# Shaping a minibinder against a staphylococcal MarR-type protein

The target is a Staphylococcus protein containing a MarR-type helix-turn-helix domain, and the sequence shown may be only part of it.

Target sequence: MDVNQLFNSFTELYRPYIKRIQPILDKYDLHTAQFLVLKDIYLHEQTTLVQISKRRSIEKPSARKLLKVLIEQELLIITQGEDKREKLISLSDKGFRVYQEAMDDITAFQESVIDQAALNEKEINAAVQTFEKLKNIL

The starting minibinder, 69 residues long: MMERLLAAIARRLERYDGDDPREYAELTLQFAEGLLWVNEGEMTEEEKAEYLAEVERMRRAFLERKARQ

A model of the two together, with the target as the first chain:
């Protein structure tokens, strides 16, 4: 078994994928890193800077800079938590709409790639399961 | 800095065309506080206080205008 092949495969896939996603996101004036934070907030509904920083494996100052762009685009709602030092972050109505529209465009691209690669359901499910198991360890 | 943030708030209030101006004013206050939070490192305490006072004036003027319509 050549486990190195597995890890090389996904690291080599990541950059070409991001290069194809960025032009889609340009329509919404978002960089990939900003969109990934927007998506993280969508998935967790209400969250904090610290939680985003941990889940995304980015430094808090970097996360704050990404949030600044999202807030200035009116994509987020910031409210005061029970602890006055803590800000609660969620999507605005505009944030939900922008996320859904961007994800619809991204999904259409992903479906095209899956079709061109002739991947079947069994291959896709096996890959997803593999990535989920690795994510839970890392 | 303060002028840029206040302009963003003014533009947001100007775009409103709904039928629940109180809710929109509350959401706009939340927006204004989010702007302060991510920009506060570049503001003095006096600038922060002046910003919040002007946001409150803008919020009240908005609600008074909508009450007359």
């Amino acid at each position: 078994m050549d486990v190195n092949q597995l890890f090389n495969s996904f690291t080599e896939l990541y950059r070409p994928y991001i290069k194809r996603i960025q032009p889609i996101l340009d329509k919404y004036d978002l960089h990939t890193a900003q969109f990934l934070v927007l998506k993280d907030i969508y998935l967790h509904e209400q969250t904090t800077l610290v939680q985003i920083s941990k889940r995304r494996s980015i430094e808090k100052p970097s996360a704050r800079k990404l949030l600044k762009v999202l807030i200035e685009q009116e994509l987020l709602i910031i409210t005061q938590g029970e602890d006055k030092r803590e800000k609660l972050i969620s999507l605005s109505d505009k944030g939900f709409r922008v996320y859904q529209e961007a994800m619809d465009d991204i999904t259409a691209f992903q479906e095209s790639v899956i079709d061109q690669a002739a991947l079947n359901e069994k291959e896709i499910n096996a890959a997803v399961q593999t990535f989920e198991k690795l994510k839970n360890i890392l | 800095m303060m002028e840029r943030l206040l302009a963003a708030i003014a533009r947001r209030l100007e775009r409103y065309d709904g039928d629940d101006p109180r809710e929109y004013a509350e959401l706009t206050l939340q927006f204004a506080e989010g702007l302060l939070w991510v920009n506060e490192g570049e503001m003095t305490e006096e600038e922060k206080a002046e910003y919040l006072a002007e946001v409150e004036r803008m919020r009240r003027a908005f609600l008074e205008r909508k009450a007359r319509q």

The site on the target includes a helix bearing R64, L67, K68, I71 and E72, the loop residue E74, and the strand residues I78 and K87. It mixes hydrophobic side chains with charges of both signs. The binder's first helix initially offers arginines to the glutamates, while its second lays F31, L35, W37, V38 and N39 against the surface.

All structures and binding outcomes here come from computation, and none has been measured. Each mutant is made from the best design so far and compared with it.

## 1. What do R15→F and W37→F do together?

The predicted effect is strongly negative. In the binder's first helix, R15 forms a salt bridge with target E74, whereas F15 finds no lasting partner. In the second helix, F37 keeps tryptophan's backbone hydrogen bond to target R64 but stops packing against R64, L67 and I71. Either replacement could be responsible, and the starting design stays.

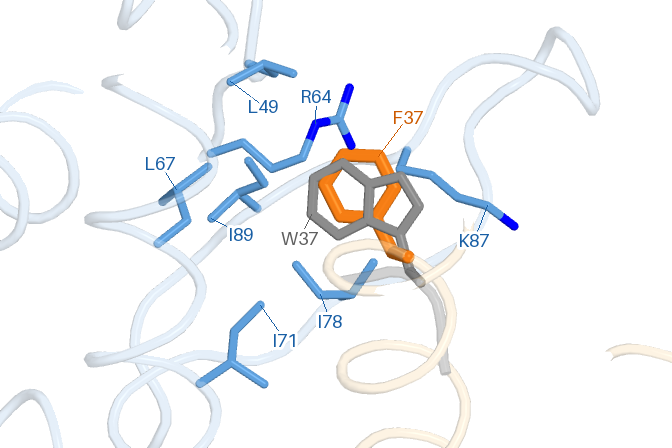
W37→F near target L49, R64, L67, I71, I78, K87 and I89, with the old side chain gray, the new one orange and target residues blue. Here and below, any dashes link polar atoms that lie close in one sampled model; the text follows the consensus of the predictions, so the two can differ.

## 2. How does F31→W fare?

This second-helix replacement is predicted to strengthen binding. Phenylalanine rests only on target E74. Tryptophan also reaches E72 and hydrogen-bonds to the backbone of I71, while binder L35 gains contact with I71. The larger ring and its NH donor probably outweigh the loss of binder N39's hydrogen bond to E72. W31 is carried forward.

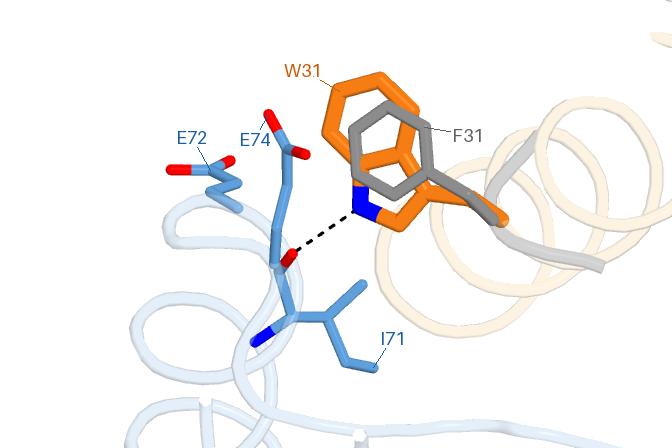
F31→W beside target I71, E72 and E74.

## 3. What follows from R12→I?

Binding is predicted to weaken greatly. R12, in the binder's first helix, makes a salt bridge with target E74, and with isoleucine the binder has no reliable modelled position. A short, uncharged side chain presumably cannot supply arginine's reach or its attraction to the carboxylate. R12 stays.

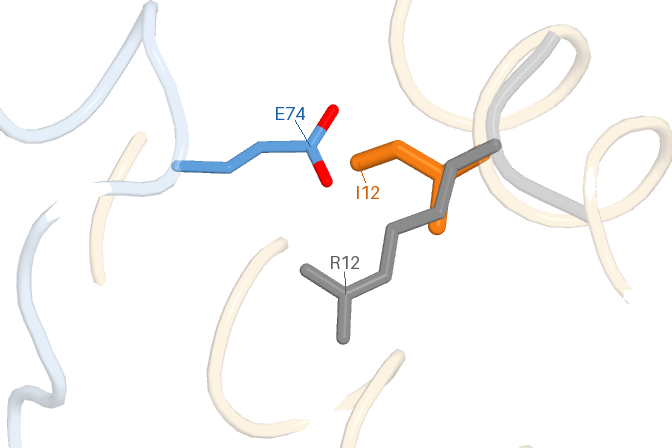
R12→I near target E74, with the mutant laid onto the earlier design's pose.

## 4. What does W37→L change?

It is predicted to diminish binding sharply. The binder's tryptophan spreads across target L49, L67, I71, I78, K87 and I89 and hydrogen-bonds to R64 through a backbone atom. Leucine retains only K87. Although still hydrophobic, it seems too small to cover this broad patch, and W37 remains.

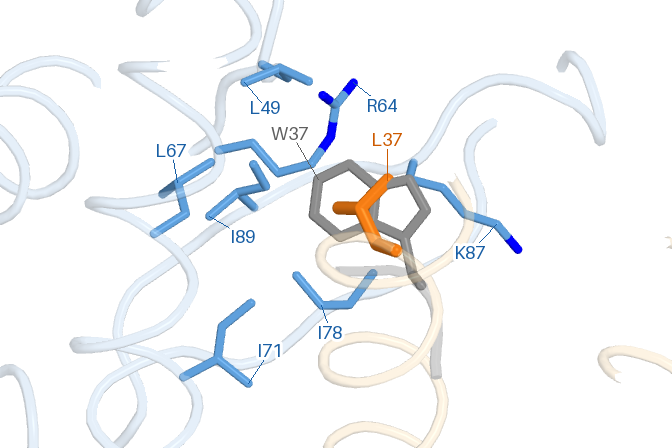
W37→L among target L49, R64, L67, I71, I78, K87 and I89.

## 5. How does N39→D affect the design?

The predicted effect is negative. In the binder's second helix, asparagine both hydrogen-bonds to target K68 and packs against it, while aspartate forms a salt bridge there. The contacts do not fully explain why that is worse, though burying a charge or placing it near target E72 could carry a cost. N39 is retained.

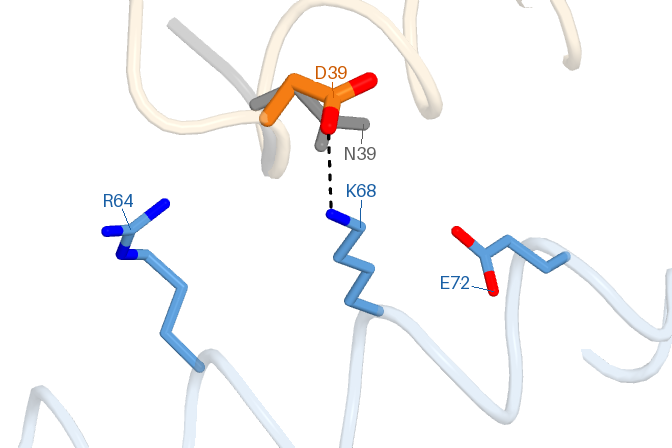
N39→D near target R64, K68 and E72.

## 6. What happens with L35→Y?

The mutant is predicted to weaken binding severely. Leucine in the binder's second helix sits against target I71 and E72, and tyrosine leaves the placement of the binder uncertain. A long, rigid ring may simply not fit between the two helices. The best design so far keeps L35.

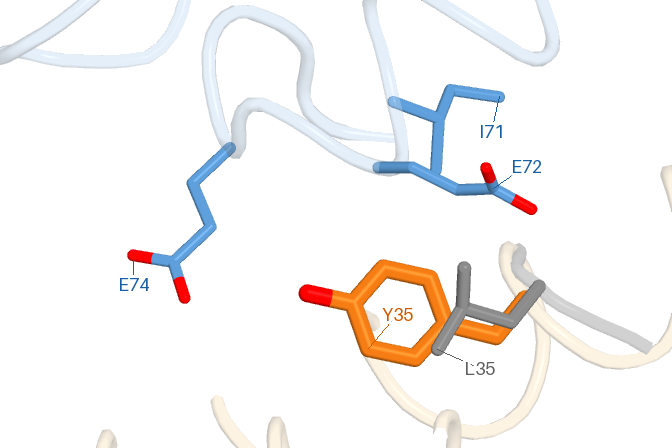
L35→Y beside target I71, E72 and E74.

## 7. What is the effect of V38→I?

It is predicted to boost binding. Valine in the binder's second helix touches target K68 and I71, and isoleucine extends that contact to R64. Binder Q30 also meets target I77, although W37 gives up L49, L67 and I89. The extra carbon probably improves the fit while preserving a branched, nonpolar shape. I38 is adopted.

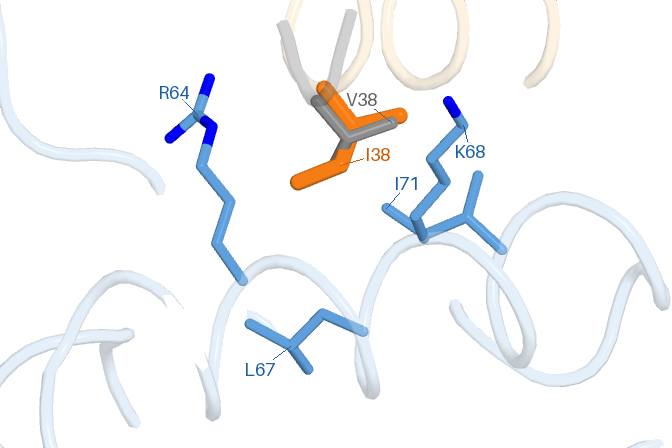
V38→I among target R64, L67, K68 and I71.

## 8. How do A8→L and G34→A fare together?

The pair is predicted to strengthen binding. In the binder's first helix, A8 has no consistent partner, whereas leucine reaches target E72. In the second, glycine only grazes target I71 and I78, whereas alanine settles against I78 and may also steady the helix.

Binder I38 gains contact with target L67 and a backbone hydrogen bond to R64. Binder R4 no longer lies close to the like-charged K68, and Q30 loses I77. The credit cannot be divided between the replacements, and both are carried forward.

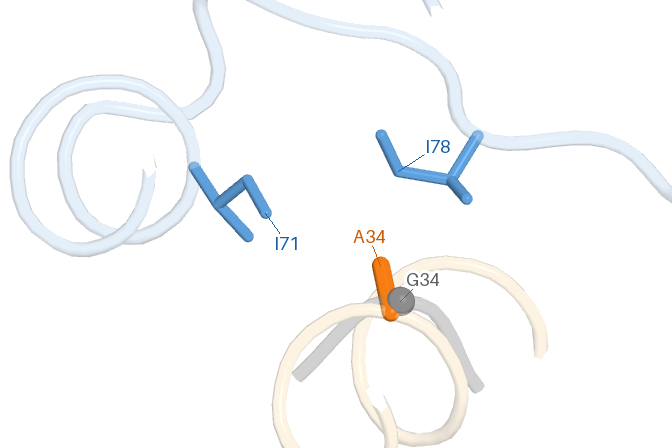
G34→A beside target I71 and I78.

## 9. What does L8→M do?

The predicted effect is essentially neutral. Methionine lies against target E72 as leucine does, suggesting that either nonpolar side chain can cover the glutamate's carbon atoms. Binder R4 comes close to target K68 again and R12 loses its packing on E74, with little apparent consequence. L8 stays.

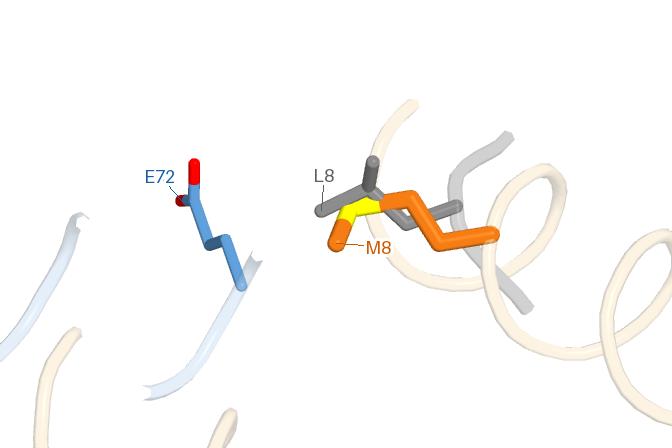
L8→M beside target E72.

## 10. What comes of pairing R12→Y with W37→K?

Together they are predicted to diminish binding greatly, and no dependable bound arrangement emerges. The binder gives up the arginine that pairs with target E74 and the ring that covers I71, I78 and K87. Lysine at 37 might also be repelled by K87, but this mutant alone cannot apportion the blame. Neither replacement is kept.

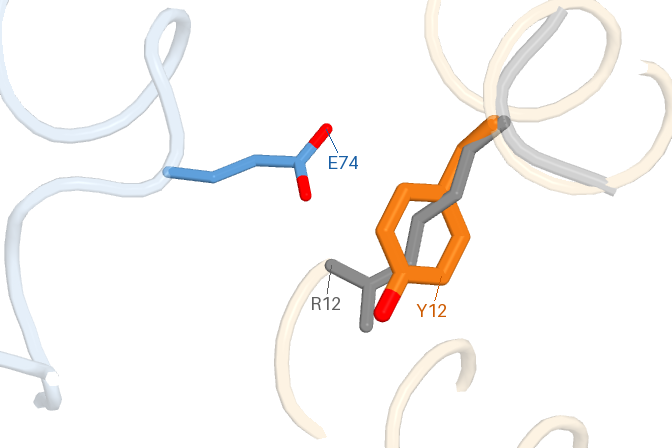
R12→Y near target E74, with the mutant laid onto the earlier design's pose.

## 11. How do W37→F and E42→Y act in combination?

Their predicted effect is strongly negative. Binder F37 touches target K87 and makes a backbone hydrogen bond to R64, but lacks tryptophan's contacts with I71 and I78. In the binder's loop, E42 forms a salt bridge with target K68, while tyrosine has no stable partner. Lost coverage and lost charge pairing may both contribute, and both replacements are dropped.

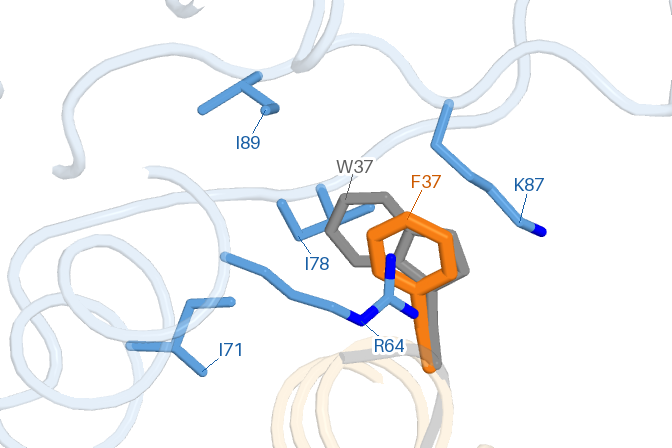
W37→F among target R64, I71, I78, K87 and I89.

## 12. What about E42→D?

Predicted binding is about unchanged. Aspartate is a carbon shorter than glutamate but still forms the salt bridge with target K68. A binder loop facing a flexible lysine can probably absorb the difference in length. With nothing gained, E42 remains.

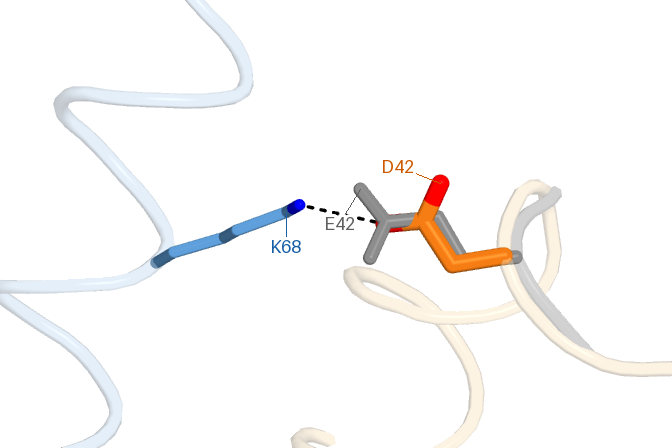
E42→D beside target K68.

## 13. How does the design respond to L8→R?

The replacement is predicted to weaken binding. Arginine packs against target E72 as leucine does, but forms no salt bridge with it. Meanwhile binder R4 loses its own bridge to E72, and I38 loses target L67. The new arginine may crowd or repel R4, one helical turn away, so disturbing an existing pair. L8 is retained.

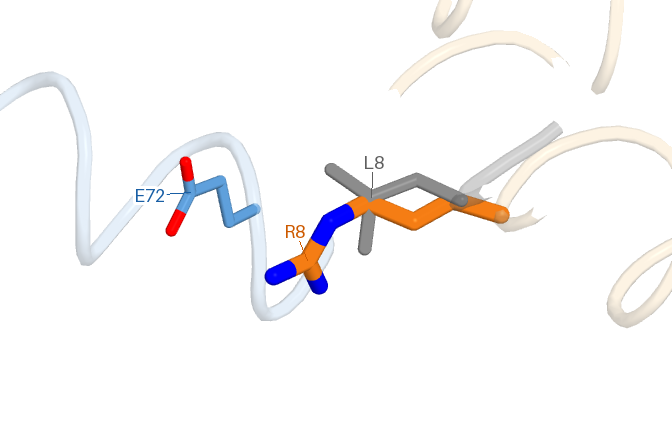
L8→R beside target E72.

## 14. What is the result of I38→Q?

Binding is predicted to diminish steeply. The binder's isoleucine nestles among target R64, L67, K68 and I71, while the glutamine mutant cannot be placed with confidence. This spot appears to be lined by hydrophobic residues and the carbon stems of the basic ones, a poor setting for a polar amide. I38 stays.

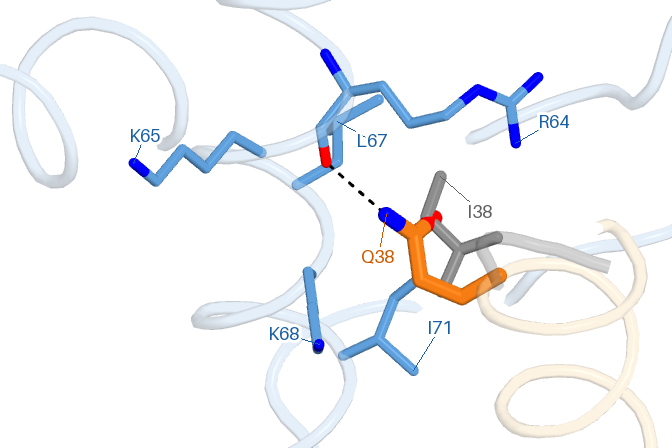
I38→Q near target R64, K65, L67, K68 and I71.

## 15. What does R4→I bring about?

Its predicted effect is negative. Near the start of the binder's first helix, R4 makes a salt bridge with target E72, whereas isoleucine makes no sustained contact. Binder R12 also stops packing against E74. Position 4 probably needs length and charge to engage the target, and arginine is kept.

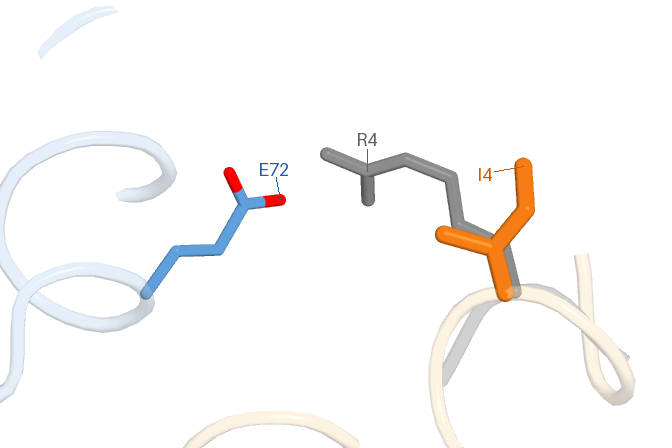
R4→I near target E72.

## 16. How does R12→Y fare on its own?

It is predicted to diminish binding. Tyrosine still rests on target E74 but cannot form the salt bridge. Binder E40 gains a bridge to target R64, while I38 loses its hydrogen bond there. Packing on E74 seems an incomplete substitute for charge pairing, so R12 stays. The predicted loss is milder than in mutant 10, implying that W37→K adds harm there.

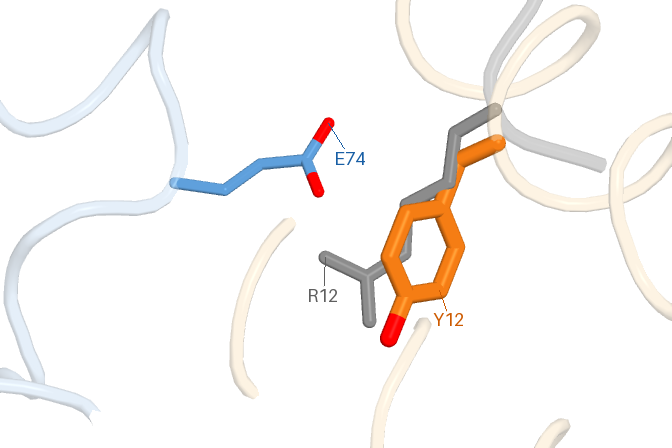
R12→Y beside target E74.

## 17. What happens with I38→S?

This mutant is predicted to weaken binding substantially. Binder S38 touches only target K68, giving up isoleucine's contacts with R64, L67 and I71. Binder W37 picks up L67, evidently without compensating. Small and polar, serine probably leaves the space underfilled, and I38 is retained.

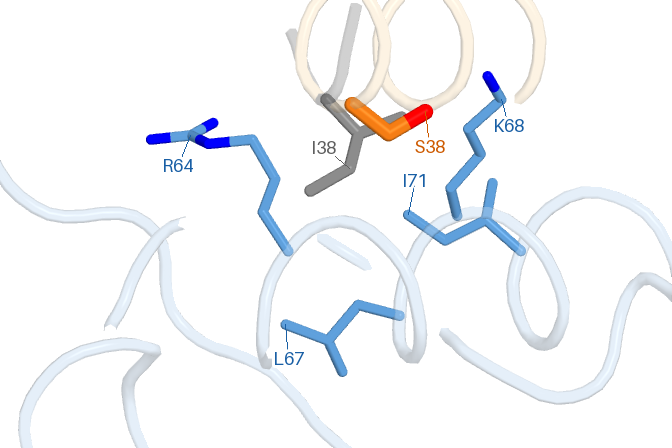
I38→S among target R64, L67, K68 and I71.

## 18. What does I38→Y do?

The predicted effect is strongly negative. Tyrosine touches target R64, L67, K68 and I71, as isoleucine does, and reaches I78 too. However, the backbone hydrogen bond to R64 disappears, and binder W37 loses I71. The bulky ring may displace its neighbor, suggesting that fit matters more here than reach. I38 remains.

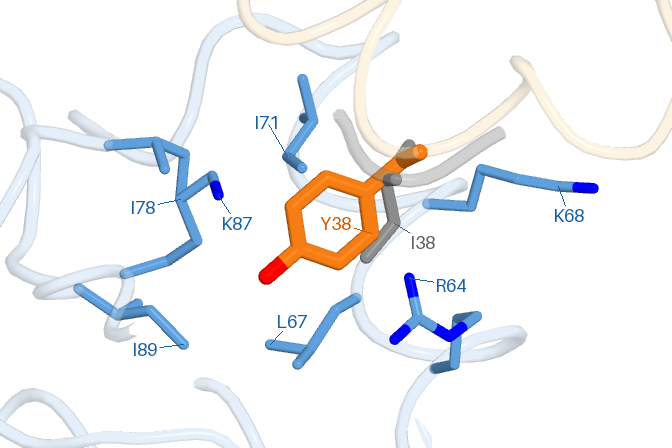
I38→Y among target R64, L67, K68, I71, I78, K87 and I89.

## 19. How does R4→L turn out?

Binding is predicted to weaken. Like isoleucine, leucine at binder position 4 forfeits the salt bridge to target E72 and finds nothing in its place. Leucine suits helices well, so the shared loss points more to the missing interaction than to helix stability. R4 stays.

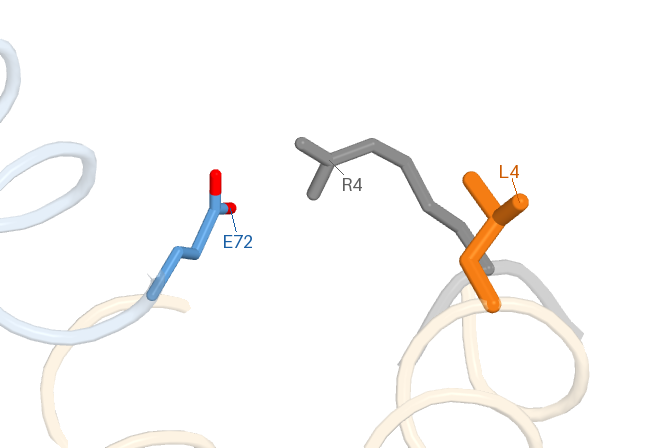
R4→L near target E72.

## What does this target want from a binder?

The best design overall is mutant 8, which carries A8→L, F31→W, G34→A and V38→I. It is predicted to bind far more strongly than the starting design, and its interface is modelled with confidence.

Final sequence: MMERLLALIARRLERYDGDDPREYAELTLQWAEALLWINEGEMTEEEKAEYLAEVERMRRAFLERKARQ

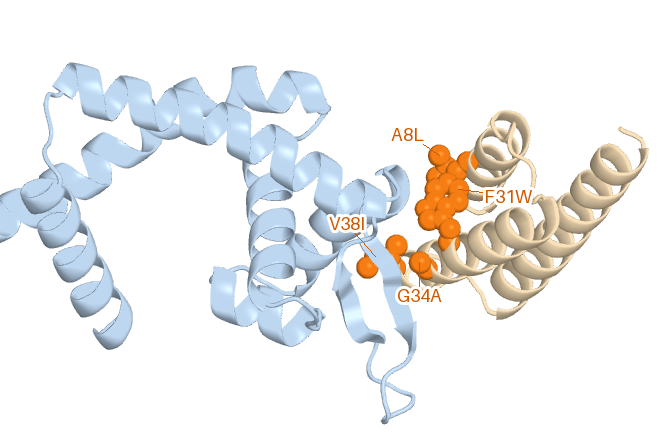
The whole final complex, with the target pale blue, the binder pale orange and side chains that differ from the start as orange spheres.

The predictions favor a closely fitted hydrophobic center on the binder's second helix. Position 37 is best served by tryptophan, covering target I71, I78 and K87, and position 38 by isoleucine, set among R64, L67, K68 and I71. Leucine suits position 35, and tryptophan at 31 combines packing with a hydrogen bond to the target's I71 backbone. Alanine at 34 against I78 and leucine at 8 against E72 are favored as a pair, with methionine about as good at 8.

Around that center, the predictions favor binder arginines at 4 and 12 for target E72 and E74. Target K68 is best met by neutral asparagine at 39, with either glutamate or aspartate at 42.

They argue against a smaller side chain at 37, polar or bulky ones at 38, tyrosine at 35, and hydrophobic substitutes for R4 or R12. They also discourage adding charge at 8 or 39, even with an opposite charge nearby on the target.